# Editing a Minibinder Against Hypoxic Response Protein 1

The starting design is an 84-residue, four-helix minibinder that lies across a largely helical face of bacterial hypoxic response protein 1. No binding experiment stands behind what follows: structures and outcomes alike come from a computational model.

Target sequence: MSVGRICIREVDVIGPDESARVAASRMHARKVGTLIVVDQSMTPVGLVTDRDLTIRVLAEGKDAHRTTVRQIMSAAPSTVQEDTSIEDALAIMRSGTFRRLPVVDEDDQLVGILSLDDILELLAEEFSEIGWLLKQEEPGSLGERWQSGVGPEA

Starting binder: SAREARVLAVFGELMRMPPSERRRLRRRFYRRFGRRYERILRTGTPEERRRVRFTMSMMDRLLRARSSEERARLLRELADLLAQ

Predicted complex (target, then binder):
């Protein structure tokens, strides 16, 4: 299983010389909290989040129209390629505490984004398949403890 | 098999995520899947119910595992199940 099979191809981007105001507007219009900062070649050069706008623009009292994305972004993001294994992508996410990684092609051009939530969904599907293989399991062996009436915790 | 290796590798890496991330993922899992899975447990076929029970149990245990020994035990259990 590779990154290319589960990454999201619809990626919201912004240029490093665009203003923080434009970043906020795009996040609002696209209903996203993260934009991938790309150069003219579509190579990822940073990540910018709604938290960055809150902390590095609003809290610091900066002018959103004059502050550039480059000034507030997290530069030089770790990236993965479409043929990168999911376990290797997870190791990168863990080492840097990243929840998302830009996915690039052989020319380092952005082709997608991989999220930790997408990997969670993949694992849920795989466990569902394993459940088919366990047809000799009694309901009380592995899964029945789950039914003790304990709901999710907030 | 290649499927077994993939599942074990992904499972192993996910269990090593920071506790705060695993708690967030657990909440997301229940928010996204919990209601549907509970409905299947109530009205599904025996096979569908077994599949959901296994999935919910393994995801919960994976995301709540706290120690290296608990993680190793979970990996051994999963490997044994896959070898059947």
């Amino acid at each position: 299983m590779s990154v290319g099979r589960i990454c999201i191809r619809e990626v919201d981007v912004i240029g490093p010389d665009e203003s923080a105001r434009v970043a906020a507007s795009r996040m609002h219009a696209r209903k996203v909290g993260t934009l991938i900062v790309v150069d003219q070649s579509m190579t990822p050069v940073g990540l910018v989040t709604d938290r960055d706008l809150t902390i590095r623009v609003l809290a610091e009292g900066k002018d959103a129209h004059r502050t550039t994305v480059r000034q507030i972004m997290s530069a030089a993001p770790s990236t993965v390629q479409e043929d990168t294994s999911i376990e290797d992508a997870l190791a990168i996410m863990r080492s840097g505490t990243f929840r998302r990684l830009p996915v690039v092609d052989e020319d380092d051009q952005l082709v997608g984004i991989l999220s930790l939530d997408d990997i969670l969904e993949l694992l849920a599907e795989e466990f569902s398949e394993i459940g088919w293989l366990l047809k000799q399991e009694e309901p009380g062996s592995l899964g029945e403890r789950w039914q003790s009436g304990v709901g999710p915790e907030a | 098999s290649a499927r077994e290796a993939r599942v074990l590798a992904v499972f192993g890496e996910l269990m090593r995520m920071p506790p705060s991330e695993r708690r967030r993922l657990r909440r997301r899992f229940y928010r996204r899947f919990g209601r549907r899975y509970e409905r299947i447990l109530r009205t599904g076929t025996p096979e569908e119910r077994r599949r959901v029970r296994f999935t919910m149990s393994m995801m919960d245990r994976l995301l709540r595992a706290r120690s290296s020994e608990e993680r190793a035990r979970l990996l051994r259990e999963l490997a044994d199940l896959l070898a059947q």

The binder's first three helices supply most contacts. Its F11, F54, T55, M58 and M59, with L78 from helix 4, gather around target F127, while other nonpolar side chains meet target I86, L116, L120 and I130. Salt bridges reach target R94, R99, D117, E121, E126 and E129. Each design is compared with the baseline, the best design up to that point. Edited positions always belong to the binder.

## 1. Positions 10 and 17

The edits are V to I at position 10, in helix 1 against target I86, and M to F at position 17, in the following loop against target R94 and L116.

The design comes out ahead in the prediction, and both edits enter the baseline. Both keep their contacts, with I10 adding target L123 and F17 adding target L90. The larger side chains probably cover more nonpolar surface, though their contributions cannot be separated.

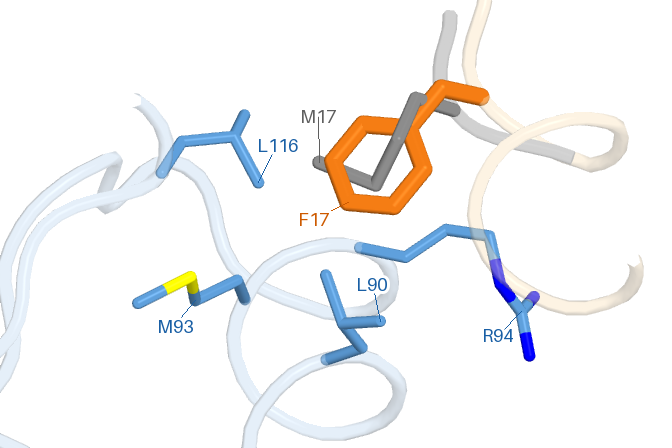
M to F at position 17 near target L90, M93, R94 and L116, with the old side chain gray, the new one orange and target residues blue. These views use one predicted model apiece and draw its polar contacts as dashes; the description keeps to bonds found in a majority of the models.

## 2. Positions 9 and 81

A to F at position 9 replaces a helix 1 residue resting on target E87. L to F at position 81 replaces one in helix 4 that grazes target L134.

The calculation disfavors the pair. F9 still meets E87, F81 finds no lasting partner, and the binder shifts, losing contacts with target I86 and L90. One or both rings may be too bulky for the original fit.

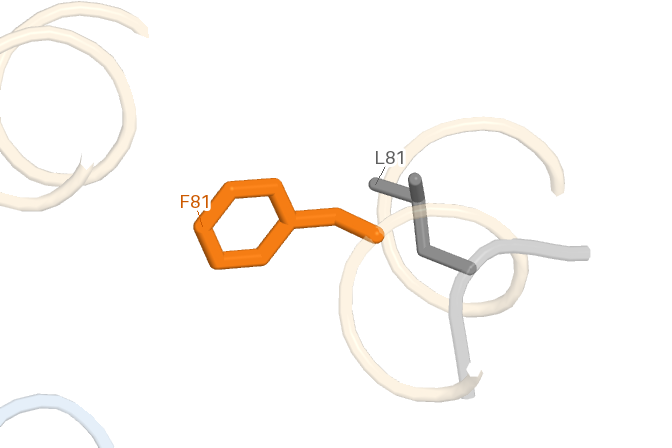
L to F at position 81, with the old binder overlaid on the new pose and no target residue close enough to draw.

## 3. Positions 3 and 24

R to H at position 3 alters a helix 1 salt bridge to target E126. R to E at position 24 reverses a helix 2 charge lying against the like-charged target R99.

The prediction is essentially level, so the baseline stays. H3 hydrogen-bonds to E126, while E24 only brushes R99. Relief of repulsion may offset lost contact, or neither position may matter much.

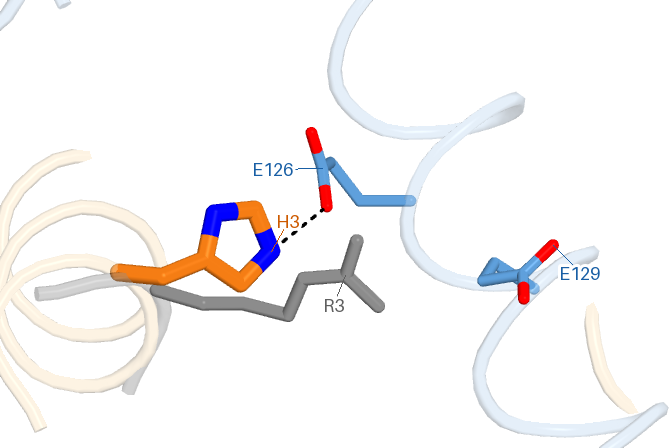
R to H at position 3, with target E126 and E129.

## 4. Positions 41 and 58

This design combines L to V at position 41, a helix 2 site without steady target contact, and M to I at position 58, in helix 3 against target F127.

It underperforms in silico and is set aside. I58 still meets F127 and V41 remains off the interface, so the contacts do not explain the loss.

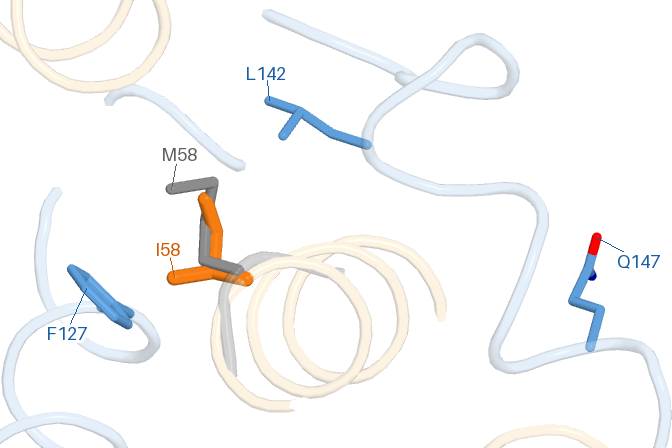
M to I at position 58, with target F127, L142 and Q147.

## 5. Positions 54 and 81

The edits are F to L at position 54, whose helix 3 ring lies against target F127, I130, G131 and L134, and L to M at position 81, at the fringe of target L134.

This pair comes out behind the baseline. M81 sits more fully against L134, but L54 makes only glancing contacts. Leucine probably cannot fill the space occupied by the broad ring.

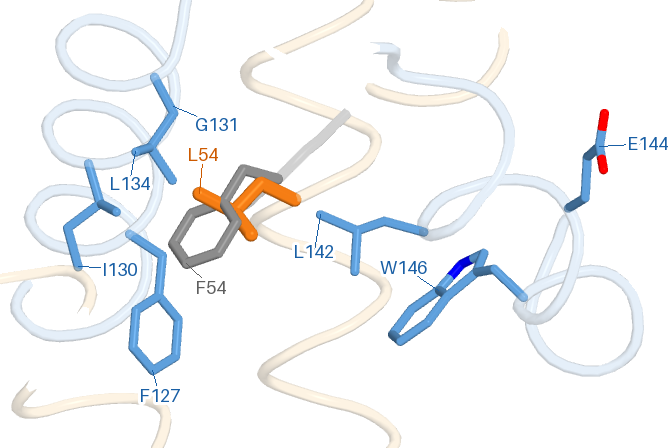
F to L at position 54, with target residues including F127, I130, G131 and L134.

## 6. Positions 25 and 50

L to Q at position 25 changes a helix 2 residue touching target L116 and L120. R to F at position 50 changes a helix 3 residue that touches target L134 and K135 and hydrogen-bonds to the L134 backbone.

Favored by the calculation, this design becomes the baseline. Q25 keeps both neighbors, and F50 lies against target G131, K135, L142 and G143. Glycines leave room for a flat ring, and removing a positive charge beside K135 may help, although neither edit is tested alone.

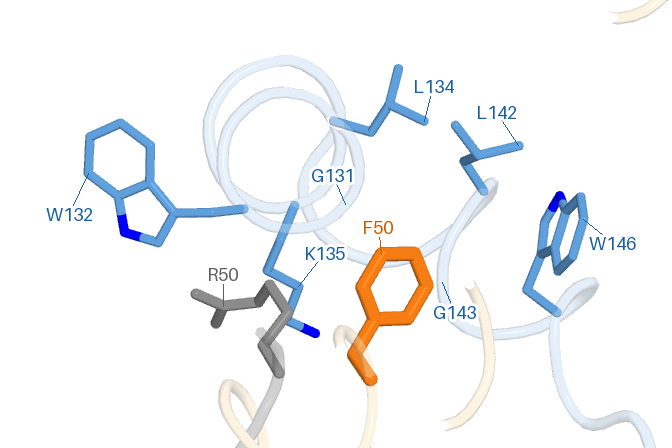
R to F at position 50, with target residues including G131, K135, L142 and G143.

## 7. Positions 33 and 60

Here the edits are F to L at position 33, in helix 2 against target E121, and D to L at position 60, in helix 3 with no stable target partner.

The design falls far behind in the prediction. The binder shifts, L33 meets target A124 instead, and binder L14 and Q25 lose target L120. L60 gains no partner. The lost ring or lost charge may have helped position the helices.

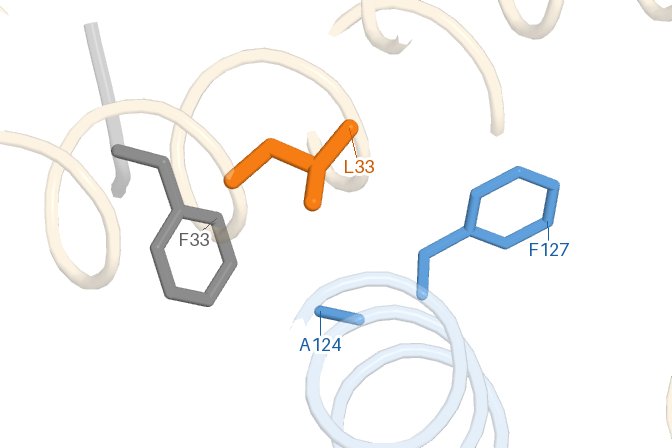
F to L at position 33 near target A124 and F127, with the old binder overlaid on the new pose.

## 8. Positions 14, 17, 29 and 32

L to F at position 14 affects contacts with target L90 and L120, and F to L at position 17 those with target L90, M93, R94 and L116. In helix 2, F to A at position 29 replaces a ring against target A124, and R to Y at position 32 replaces salt bridges to target D117 and E121.

The calculation strongly disfavors this combination and cannot place the binder reliably. No new contacts can be read, but shrinking two nonpolar side chains while removing the salt bridges plausibly takes away too much support.

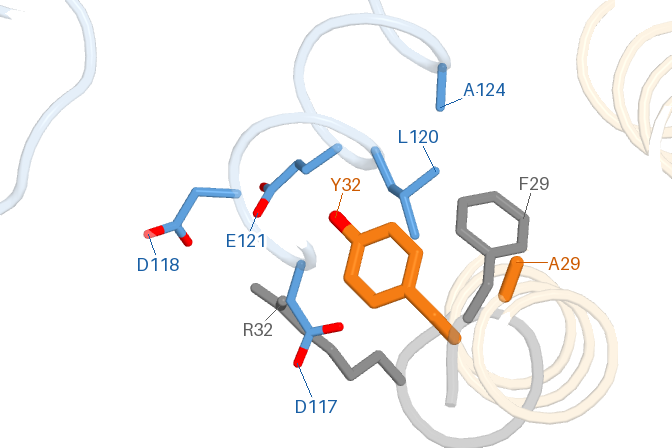
R to Y at position 32 and F to A at position 29, overlaid on the earlier pose near target D117, D118, L120, E121 and A124.

## 9. Positions 32, 47, 61 and 82

R to H at position 32 again alters the partner of target D117 and E121. It comes with E to N at position 47, in helix 3 against target W132; R to E at position 61, skimming target W146; and L to K at position 82, in helix 4 against target I130.

The baseline holds, as this design underperforms in silico. N47 adds target K135, but H32 retains only a faint touch on D117, and E61 and K82 have no steady partners. The lost salt bridges and nonpolar contact are likely costs.

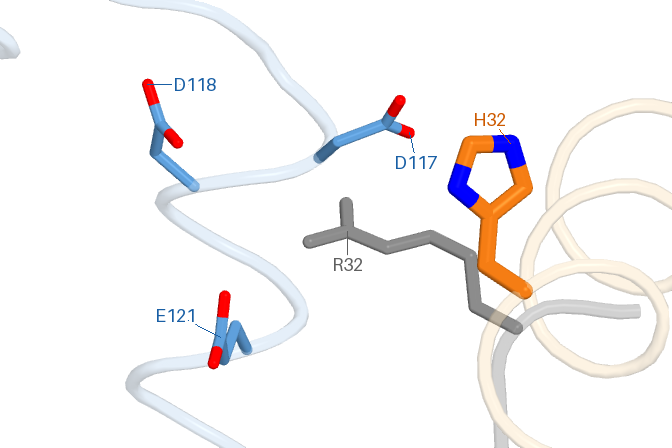
R to H at position 32, with target D117, D118 and E121.

## 10. Positions 9, 47, 63 and 69

The edits are A to G at position 9, against target E87; E to Q at position 47, against target W132; L to F at position 63, in helix 3 just reaching target L120; and E to G at position 69, in helix 4 without steady target contact.

The design outperforms the baseline in silico, and all four edits carry forward. F63 settles against L120, as does binder F29, and Q47 adds target K135. The glycines make little or no contact. Fuller coverage of L120 is a plausible source of the gain, though no edit is isolated.

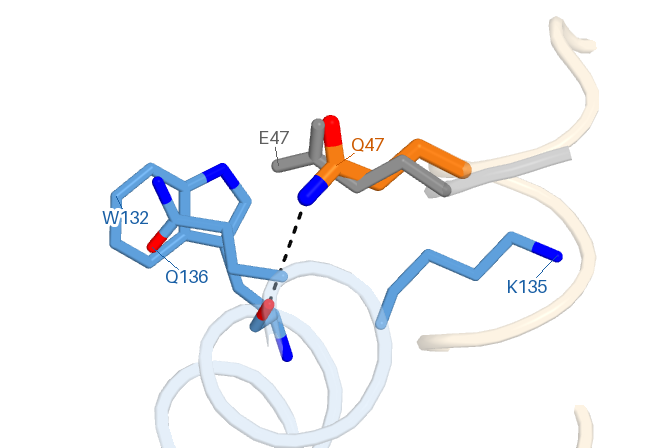
E to Q at position 47, with target W132, K135 and Q136.

## 11. Positions 10, 11, 53 and 55

I to K at position 10 and F to K at position 11 replace residues against target I86 and L123, and F127, respectively. R to T at position 53 changes a residue with no regular partner. T to E at position 55 changes one that touches target A124 and F127 and hydrogen-bonds to the target S128 backbone.

The result is far behind in the prediction, with no trustworthy placement. Three new charges would face largely nonpolar surface, where shedding their water is probably too costly.

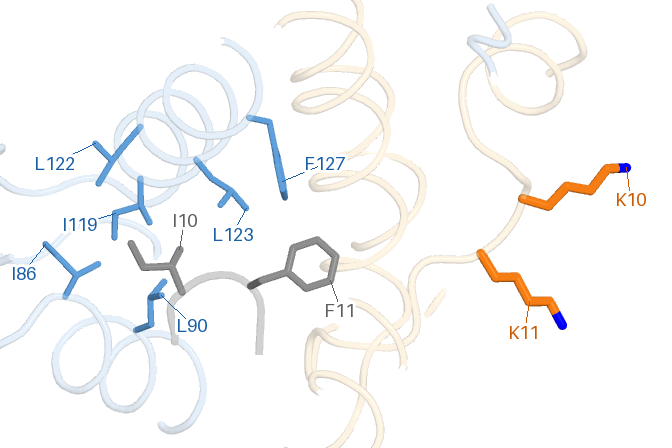
I to K at position 10 and F to K at position 11, overlaid on the earlier pose near target residues including I86, L123 and F127.

## 12. Positions 17, 29, 51 and 82

F to L at position 17 affects the patch around target L90, F to H at position 29 the contacts with target L120 and A124, and L to K at position 82 that with target I130. R to F at position 51 replaces a helix 3 residue that hydrogen-bonds to target S128, pairs with E129 and lies against W132.

This design is heavily disfavored by the calculation, and its position on the target is uncertain. Phenylalanine cannot reproduce the arginine's polar bonds, and three nonpolar contacts change at once, so the damage may be cumulative.

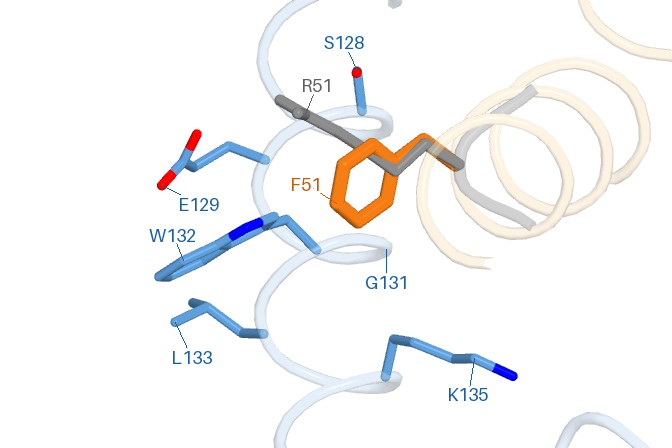
R to F at position 51, overlaid on the earlier pose near target residues including S128, E129 and W132.

## 13. Positions 11, 32, 58 and 84

F to M at position 11 and M to K at position 58 both change neighbors of target F127. R to Y at position 32 replaces the partner of target D117, D118 and E121, and Q to E at position 84 changes the terminal residue beside target L142.

The design underperforms by a wide margin in silico, and the binder shifts. M11 meets target L123 and F127, K58 loses contact, and E84 only grazes target E137. Y32 lies against target L120 and E121 without salt bridges. Losing those bridges and bringing a charge toward F127 are both plausible causes.

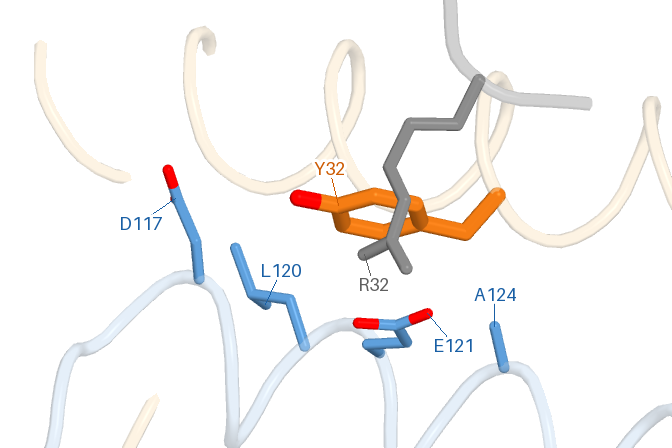
R to Y at position 32 near target D117, L120, E121 and A124, with the old binder overlaid on the new pose.

## 14. Positions 38 and 81

The edits are E to A at position 38, in helix 2 with no lasting target contact, and L to I at position 81, which now rests on target L134 and L142.

The calculation finds little difference, and the baseline is retained. A38 stays off the interface and I81 keeps both partners, suggesting that a similar aliphatic side chain serves equally well there.

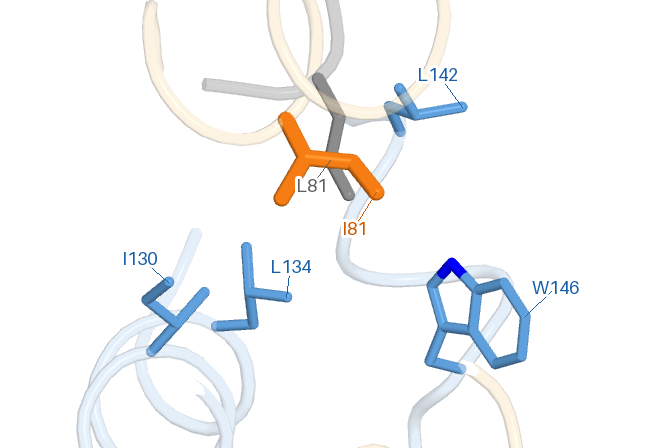
L to I at position 81, with target I130, L134, L142 and W146.

## 15. Positions 17, 24, 54 and 82

This design has F to Y at position 17, against target L90, M93, R94 and L116; R to I at position 24, beside target R99; F to H at position 54, against target F127, I130, G131, L134 and W146; and L to R at position 82, against target I130.

It comes out behind in the prediction. In a shifted pose, Y17 keeps only R94, adding a backbone hydrogen bond, I24 and H54 lack steady contacts, and R82 moves to target W132. More polar side chains seem poorly suited to the three nonpolar sites.

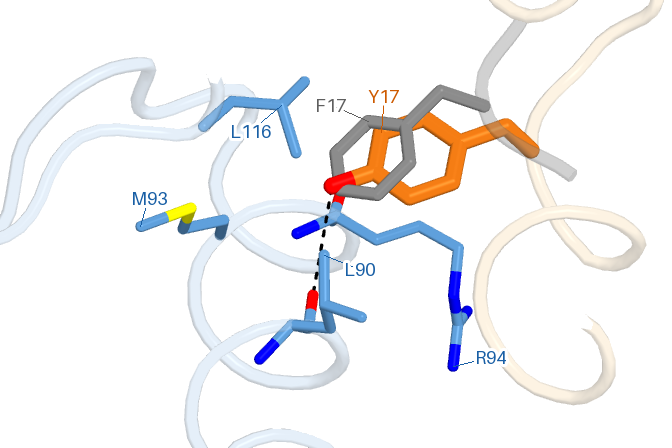
F to Y at position 17, with target L90, M93, R94 and L116.

## 16. Positions 42 and 48

R to E at position 42, in helix 2, accompanies E to Q at position 48, in helix 3. Neither original residue consistently touches the target.

The design is on a par with the baseline in silico and is not adopted. Neither new residue reaches the target, which probably explains why these charge changes matter little.

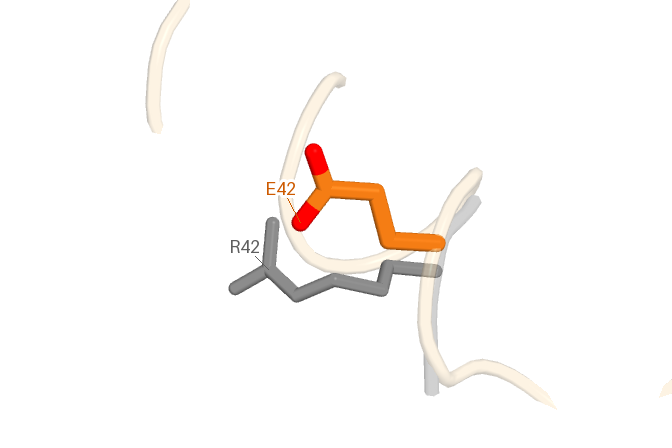
R to E at position 42, with no target residue close enough to draw.

## 17. Positions 6, 13, 16 and 51

In helix 1, the edits are R to M at position 6, which touches target M1 and pairs with E126; E to W at position 13, which touches target E87 and L90 and pairs with R94; and R to Q at position 16, beside target R94. R to V at position 51 changes the partner of target S128, E129 and W132.

The calculation disfavors the design by a large margin and places it differently. W13 now meets target L134, E138 and P139, V51 meets target L122 and L123, and M6 and Q16 have no stable partners. The three lost salt bridges may have helped set the binder's orientation.

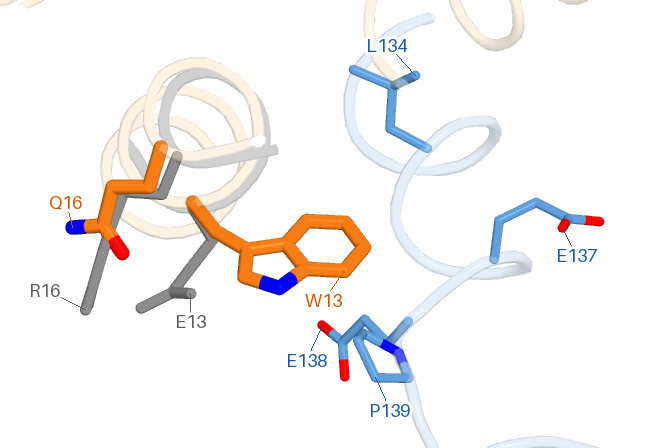
E to W at position 13 and R to Q at position 16 near target L134, E137, E138 and P139, with the old binder overlaid on the new pose.

## What the target asks of a binder

The best overall is design 10, which accumulates the edits of designs 1, 6 and 10. It comes out far ahead of the start in the prediction, with a confidently modelled interface.

Final binder: SAREARVLGIFGELMRFPPSERRRQRRRFYRRFGRRYERILRTGTPQERFRVRFTMSMMDRLFRARSSGERARLLRELADLLAQ

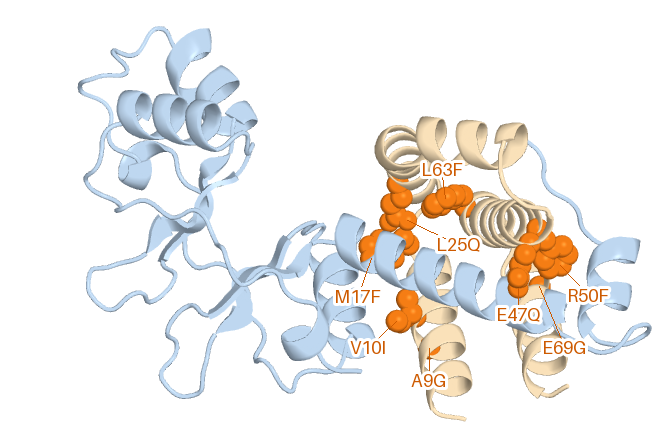
The final complex, with the target pale blue, the binder pale orange and side chains that differ from the start shown as orange spheres.

The predictions favor broad nonpolar coverage of the target's helices. Binder F11, F54, M58, M59 and L78 surround target F127; binder I10, L14 and F17 cover the patch formed by target I86, L90, L116 and L123; and binder F29 and F63 meet target L120. Binder F50 lies over target G131, while aliphatic residues at positions 81 and 82 meet target L134 and I130.

Around this surface, the predictions favor keeping arginine at position 32 for target D117, D118 and E121, arginine at position 51 for target S128 and E129, and the salt bridges from binder R6 and E13. Positions 3, 24, 38, 42 and 48 appear more tolerant.

Because edits come in groups, these assignments remain inferences. The predictions nevertheless argue against charges at nonpolar sites such as positions 10, 11, 58 and 82, smaller or more polar replacements for the rings at positions 17, 29, 33 and 54, and adding rings at positions 9 and 81 together.